The surface to keep in mind is made of a helix, a loop and a beta strand on the CRISPR-associated endonuclease Cas2 from Frankiaceae. A 93-residue minibinder was modelled across it. Every structure and every effect on binding that follows was computed, and none was measured.

The target sequence, possibly one domain of the protein: MTEPDGRFLVSFDVSSDRRRRKVATALERHGPKVLRSVYDLDLSVGRLDRLAARLTGLVEPDDHIVIVPYCPRCRQ

The starting binder: DEFTTKNGKMIMEKKDKKKGGIEITGTFRLAANPKKPDEDVLIIFLKYERVGDFPALTLSAGKAKNIKKLQKKDKKDIAAAVKAFLKFVRENQ

Predicted structure:
Amino acid sequence: MTEPDGRFLVSFDVSSDRRRRKVATALERHGPKVLRSVYDLDLSVGRLDRLAARLTGLVEPDDHIVIVPYCPRCRQ
Amino acid sequence: DEFTTKNGKMIMEKKDKKKGGIEITGTFRLAANPKKPDEDVLIIFLKYERVGDFPALTLSAGKAKNIKKLQKKDKKDIAAAVKAFLKFVRENQ
């Protein structure tokens, strides 16, 4: 059983249209697109691990995917 | 620190950065031919960095000599490597 434990911004720079669509498809299951090639996700730790593995399987030379954890409630 | 999968090897390192930041990297070399692991490799770079409250995880790939793209047979090795890397991050931040 998984519950959302955190929020993540995911930005990707993938040159292939085919691979960009696969990345977008993997991300949109977990949250909305907020900018071109940027998604705002809700994920548990276990789901983050599986997503990171799936995304790593999609990168090829010169591709980059960045996942930035953030906490909407962790403000100073 | 090293982590080995069926067809690959990952070397993980932690570096302290100025102002109390950290950088943790994993370089995963996945052999196309297990008998010659230093040839025909796919290189996957995993990087975690945190400076203050700004963590970021970067997934990227290096040049593969004779591998044009990842294959389905590589998924288990990649998943194991990513899992090991994230565990290492959680233990060393």
């Amino acid at each position: 059983m998984t519950e959302p434990d955190g929020r993540f911004l995911v930005s990707f720079d993938v040159s292939s249209d085919r691979r960009r669509r696969k990345v977008a498809t993997a991300l949109e299951r977990h949250g909305p697109k907020v900018l071109r090639s940027v998604y705002d996700l809700d994920l548990s730790v276990g789901r983050l691990d599986r997503l990171a593995a799936r995304l790593t399987g999609l990168v090829e030379p010169d591709d980059h995917i960045v996942i930035v954890p953030y906490c909407p409630r962790c403000r100073q | 620190d090293e982590f080995t999968t069926k067809n690959g090897k990952m070397i993980m390192e932690k570096k302290d950065k100025k102002k109390g930041g950290i950088e943790i990297t994993g370089t995963f070399r996945l052999a196309a031919n297990p008998k010659k692991p230093d040839e025909d490799v796919l290189i996957i770079f995993l990087k975690y960095e945190r400076v203050g409250d700004f963590p970021a995880l970067t997934l990227s790939a290096g040049k593969a000599k004779n591998i044009k793209k990842l294959q389905k047979k590589d998924k288990k090795d990649i998943a194991a490597a990513v899992k090991a890397f994230l565990k290492f991050v959680r233990e060393n931040q």

The binder's fifth strand paired with the target's strand, Leu57 making backbone hydrogen bonds to target Ile67, and Leu59 to target Ile65. Its helix lay against the target's helix, from target Asp49 to Gly57. Each variant was built on the best design so far, the incumbent, and compared with it.

We began with A61L+V82S. Binder Ala61, in the fifth strand, rested on the target's loop at Val59, Glu60 and Pro61, while Val82, in the helix, touched target Ala52, Ala53 and Thr56. Binding with this pair was predicted to worsen sharply, and no reliable complex emerged. Leucine may have crowded the loop, or serine may have weakened a nonpolar patch, but the two effects could not be separated.

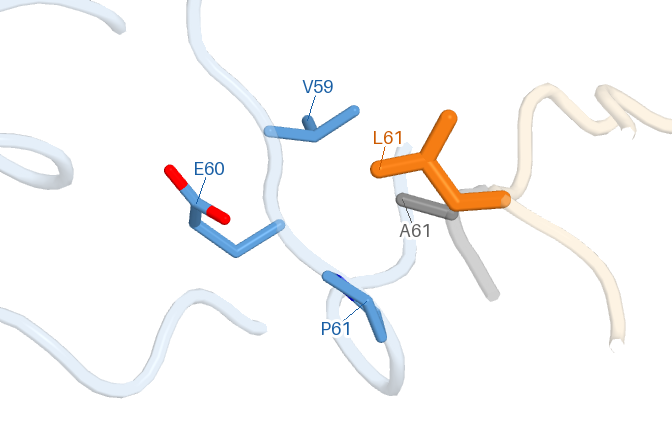
A61L beside target Val59, Glu60 and Pro61, with the old side chain gray, the new one orange and target residues blue. In every panel, a dashed line is a polar contact in that particular model; a bond that most other predictions lack is treated as absent in the text.

R90Y replaced an arginine in the binder's helix that formed a salt bridge with target Asp49. Under R90Y, predicted binding was far worse, and the binder had no dependable placement. Tyrosine carries no positive charge, so the lost charge pair was the likely cause.

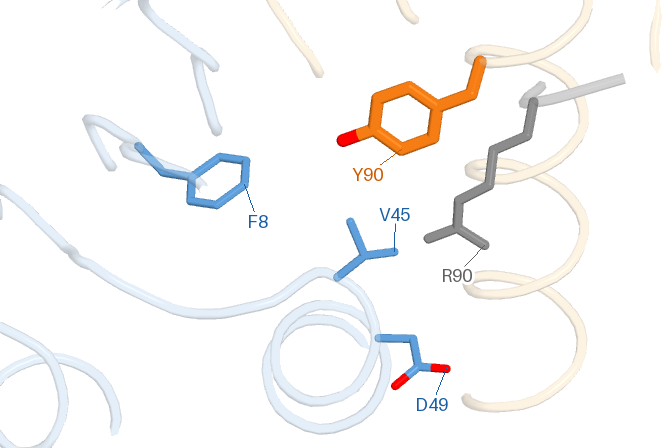
R90Y with target Phe8, Val45 and Asp49.

L42K changed a leucine in the binder's fourth strand that had no steady contact with the target. The mutation greatly boosted predicted affinity, and this variant became the incumbent. Lys42 donated a hydrogen bond to the backbone of target Val59. Carbonyls at the end of a helix and in a loop often lack partners, and a long side chain ending in an amine can probably satisfy them where leucine cannot.

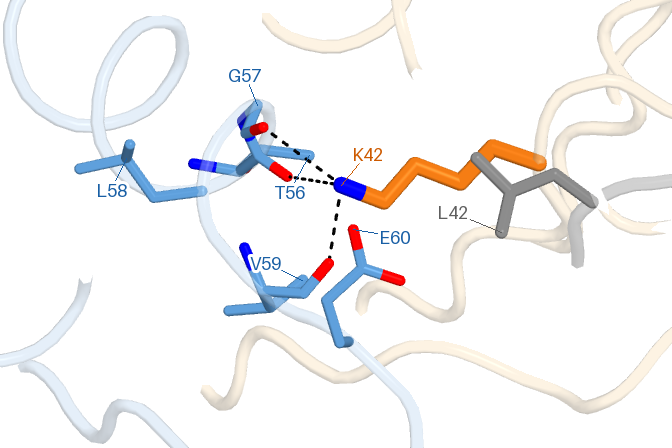
L42K with target Thr56, Gly57, Leu58, Val59 and Glu60.

I78Y altered a residue of the binder's helix that lay against target Thr56. Binding with I78Y was predicted to worsen, so Ile78 stayed. The tyrosine spread over target Ala53, Thr56 and Gly57, but Lys42 lost its hydrogen bond to Val59. The bulky ring may have shifted the binder enough to cost more than it added.

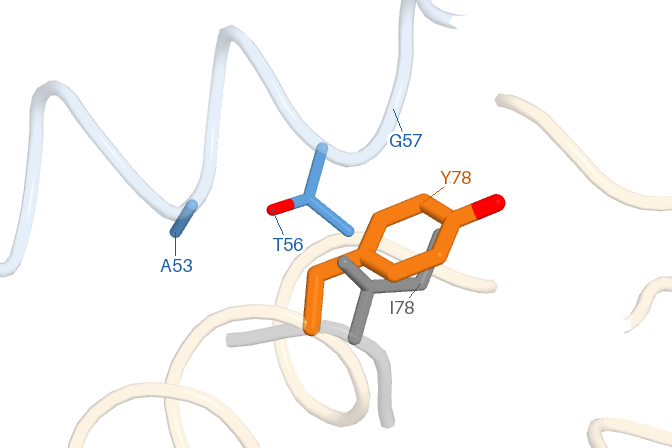
I78Y with target Ala53, Thr56 and Gly57.

A61I returned to the binder's alanine, which now touched target Val59 and Glu60. Under A61I, computed binding was much worse. Isoleucine touched the same two residues, but the Lys42 hydrogen bond disappeared. Binder Leu59 traded target Ile65 for Ala52, and binder Lys63 came away from target Pro61. This suggested that the extra bulk had displaced its neighbours.

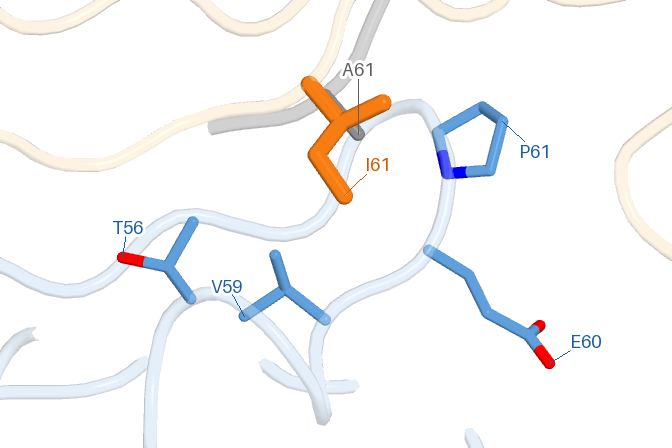
A61I with target Thr56, Val59, Glu60 and Pro61.

T4K+K83F combined a change at Thr4, in the binder's first strand and without steady target contact, with one at Lys83, a helix residue that only grazed target Asp49. The pair raised predicted affinity, and both mutations were carried forward. Phe83 lay across target Asp49, Arg50 and Ala53, while Lys4 still made no lasting contact. An aromatic ring can cover an alanine and the carbon stems of charged residues, which made Phe83 the likelier contributor, although it was never tried alone.

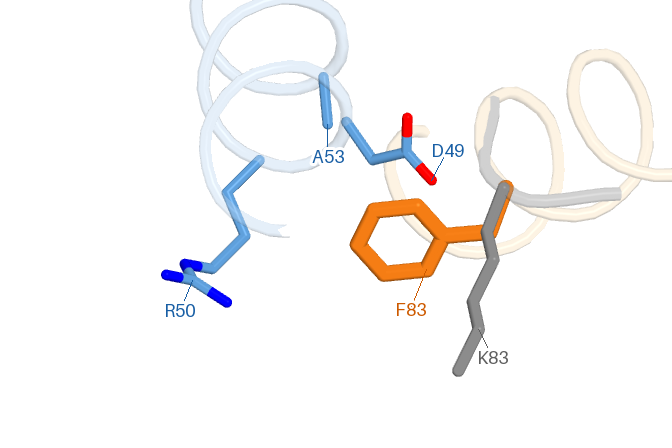
K83F with target Asp49, Arg50 and Ala53.

A61W put tryptophan in place of the binder alanine lying against target Val59 and Glu60. Binding with A61W was predicted to deteriorate severely. The tryptophan added contact with target Pro61 and hydrogen bonds to the backbone of Thr56 and Val59. However, Lys42 lost both its bond to Val59 and a salt bridge it had been making with target Glu60, and binder Leu59 left target Leu55. The ring apparently made its contacts at the expense of more useful ones.

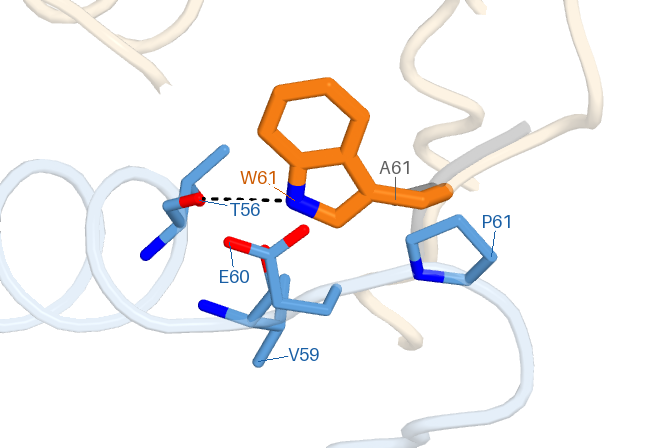
A61W with target Thr56, Val59, Glu60 and Pro61.

A61N tried a polar side chain at that same spot beside target Val59 and Glu60. Under A61N, modelled binding was worse, and the alanine was kept. Asparagine hydrogen bonded to the Val59 backbone and reached target Pro61, and binder Ser60 met target His64. Lys42 gained bonds to the backbone of target Thr56 and Gly57 but gave up its salt bridge with Glu60. Even this modest enlargement seemed to disturb the arrangement, and the added hydrogen bonds did not compensate.

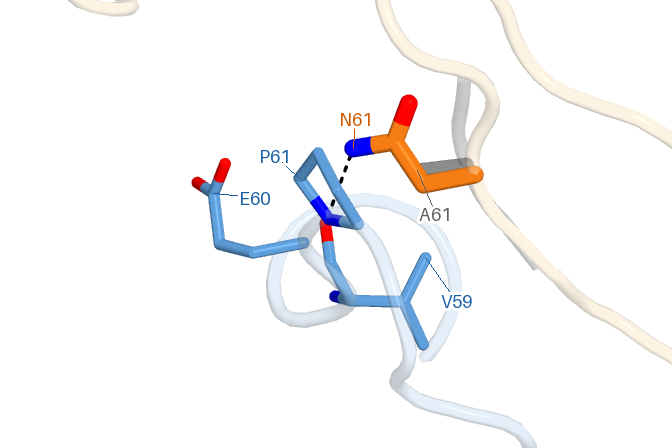
A61N with target Val59, Glu60 and Pro61.

L57N changed a leucine in the binder's fifth strand that met target Ile67 through both backbone and side chain. The mutation heavily compromised predicted affinity, leaving no trustworthy complex. Asparagine can make the same backbone bonds, but it is polar and less inclined to form strands, so it probably undermined both the nonpolar contact and the pairing.

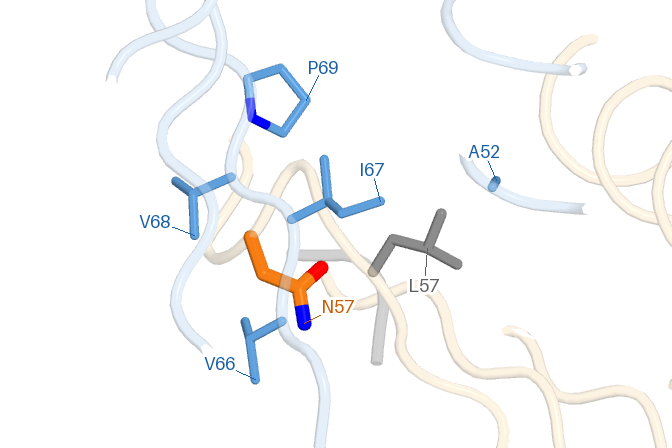
L57N, with the variant laid onto the earlier design's pose, beside target Ala52, Val66, Ile67, Val68 and Pro69.

A61H+V82H replaced binder Ala61, against target Val59 and Glu60, and binder Val82, against target Ala52, Ala53 and Thr56. Binding with the two histidines was predicted to fall steeply. His61 bonded to the Val59 backbone and also touched Pro61, while Lys42 lost its own bond to Val59. His82 stayed on the two alanines and hydrogen bonded to Thr56. Crowding at position 61 would fit the earlier variants, but His82 could have shared the blame.

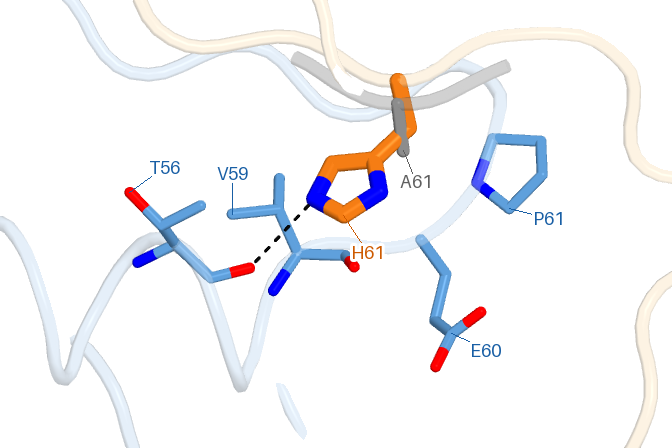
A61H with target Thr56, Val59, Glu60 and Pro61.

I67P concerned the binder's own Ile67, a loop residue with no steady hold on the target. Under I67P, predicted binding was better, and this variant took over as incumbent. The proline made no lasting contact either, so the contacts did not explain the gain. It may have stiffened the loop in a useful shape.

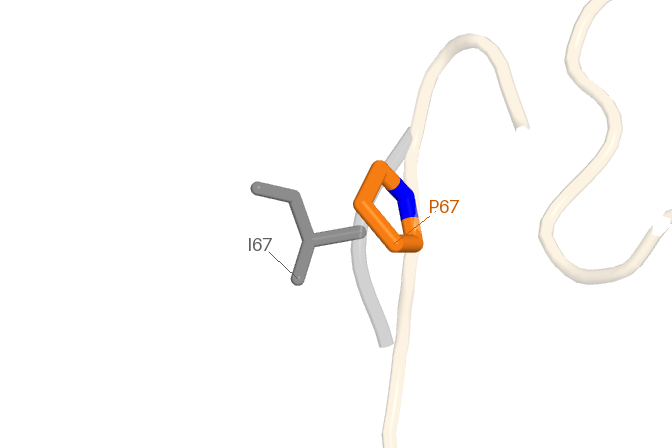
I67P, with no target residue close enough to be drawn.

K42A+L59P changed binder Lys42, partner of target Val59 and Glu60, and binder Leu59, which touched target Leu55 and Ile65 and paired with the Ile65 backbone. Together they drastically reduced predicted affinity, and no convincing complex formed. Alanine cannot make the lysine's polar contacts, and proline lacks the backbone amide hydrogen used in strand pairing. Either loss might have been enough.

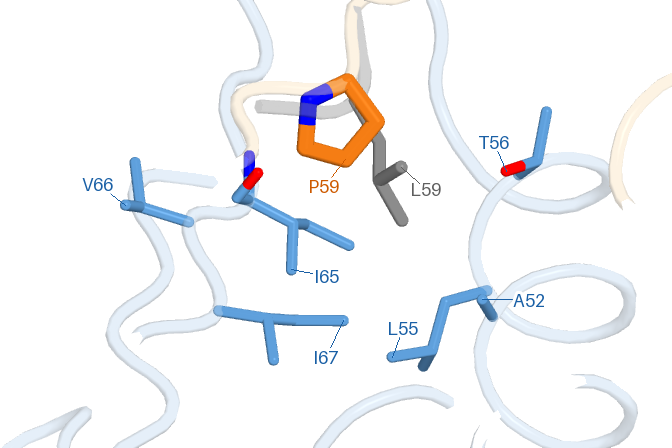
L59P, with the variant laid onto the earlier design's pose, beside target Ala52, Leu55, Thr56, Ile65, Val66 and Ile67.

Q71K altered a binder loop glutamine that made no regular contact with the target. Binding with Q71K was predicted to hold about level, and the incumbent stayed. The lysine found no partner either, so its charge presumably had little to act on.

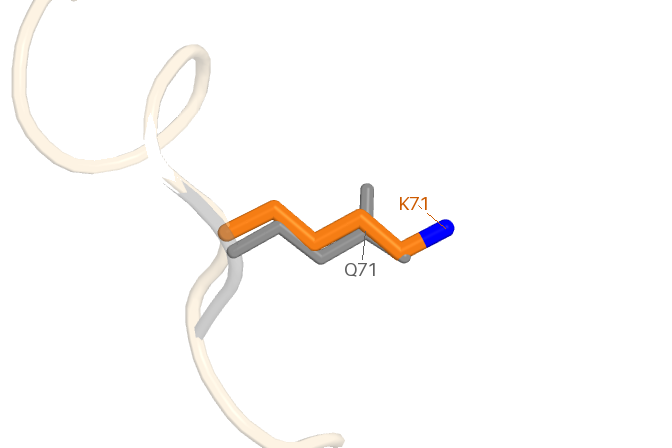
Q71K, with no target residue near enough to show.

K6P+Y48F changed Lys6 in a binder loop and Tyr48 in the fourth strand, neither in steady contact with the target. Under this pair, computed binding was essentially unaffected, and the mutations were not kept. Both new residues also stayed off the interface, which probably explained the indifference.

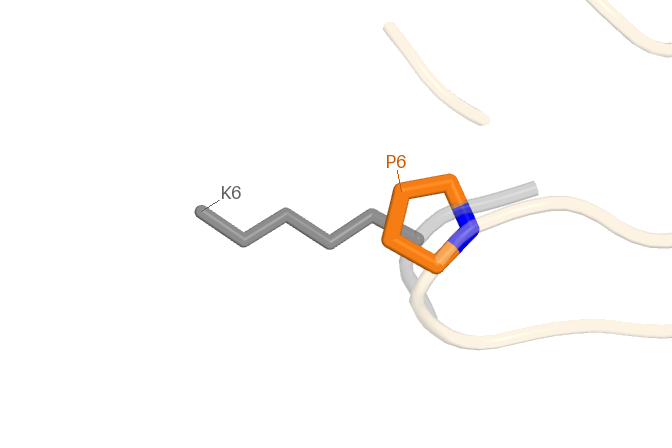
K6P, with no target residue close enough to be drawn.

N33S replaced another binder loop residue that lacked a stable target contact. The mutation largely spared predicted affinity, and Asn33 was retained. Serine did not engage the target either, and exchanging small polar residues there apparently mattered little.

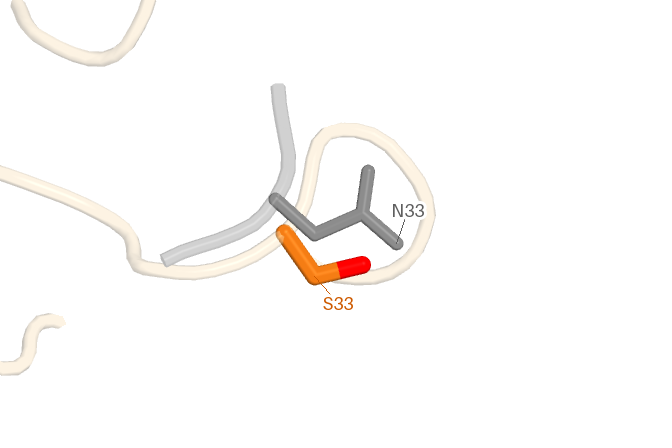
N33S, with no target residue near enough to show.

K63A+L86V shortened binder Lys63, a loop residue resting on target Pro61, and Leu86, a helix residue resting on target Asp49. Binding with this pair was predicted to worsen. Both replacements only brushed their former partners, although binder Leu59 picked up target Ala52. Reach seemed to matter at one or both ends of the interface, and valine is also less suited to a helix than leucine.

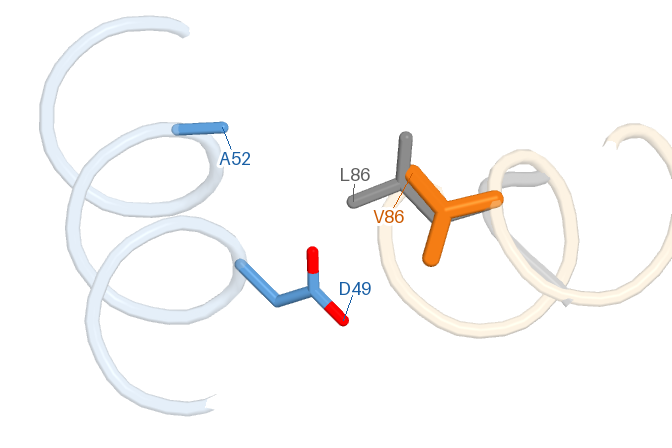
L86V with target Asp49 and Ala52.

T58I+A61V changed two residues in the binder's fifth strand. Thr58 skimmed target His64, Ile65 and Val66, and Ala61 sat on target Val59, Glu60 and Pro61. Under this pair, modelled binding was worse. Ile58 settled against Val66, and Val61 kept the alanine's partners, so the contacts offered no clear cause. Crowding at position 61 was again plausible, though neither mutation was isolated.

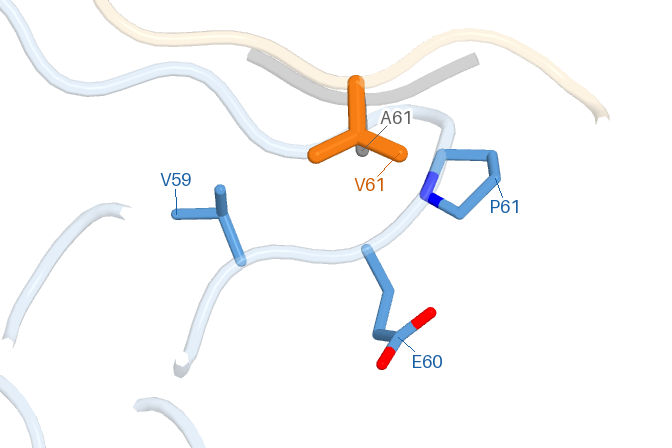
A61V with target Val59, Glu60 and Pro61.

That left the I67P variant as the best design overall. It carried T4K+L42K+I67P+K83F, had a confidently modelled interface, and was predicted to bind far better than the start.

Its sequence: DEFKTKNGKMIMEKKDKKKGGIEITGTFRLAANPKKPDEDVKIIFLKYERVGDFPALTLSAGKAKNPKKLQKKDKKDIAAAVFAFLKFVRENQ

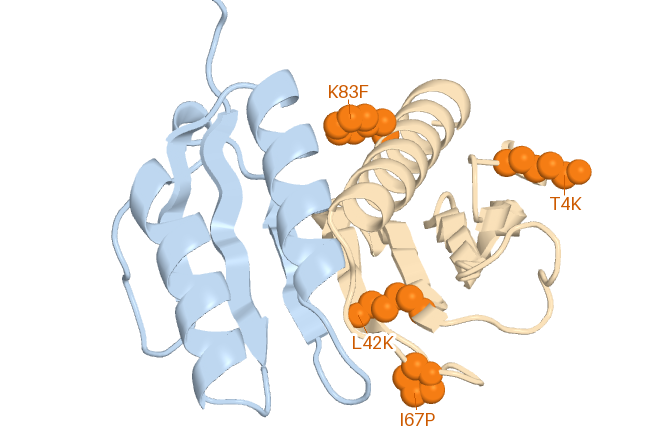
The whole final complex, with the target pale blue, the binder pale orange and the side chains that differ from the start as orange spheres.

So what did this target want? Along its strand, the predictions favored backbone pairing with nonpolar side chains: binder Leu57 against target Ile67, and Leu59 against Leu55 and Ile65. Asparagine at 57 and the variant with proline at 59 both argued against disturbing that strand.

At the target's loop, they favored lysine at binder position 42, reaching the Val59 backbone and Glu60, with alanine at 61. Every variant with a larger residue at 61 fared worse, even when it added hydrogen bonds.

Along the target's helix, they favored aliphatic residues at binder positions 78 and 82, and a positive charge at 90 for Asp49. Tyrosine was one to avoid at both 78 and 90. On evidence from paired mutations only, they also favored an aromatic ring at 83 and keeping the length of Lys63 and Leu86. Away from the interface, most changes did little, apart from the unexplained predicted gain with proline at binder position 67.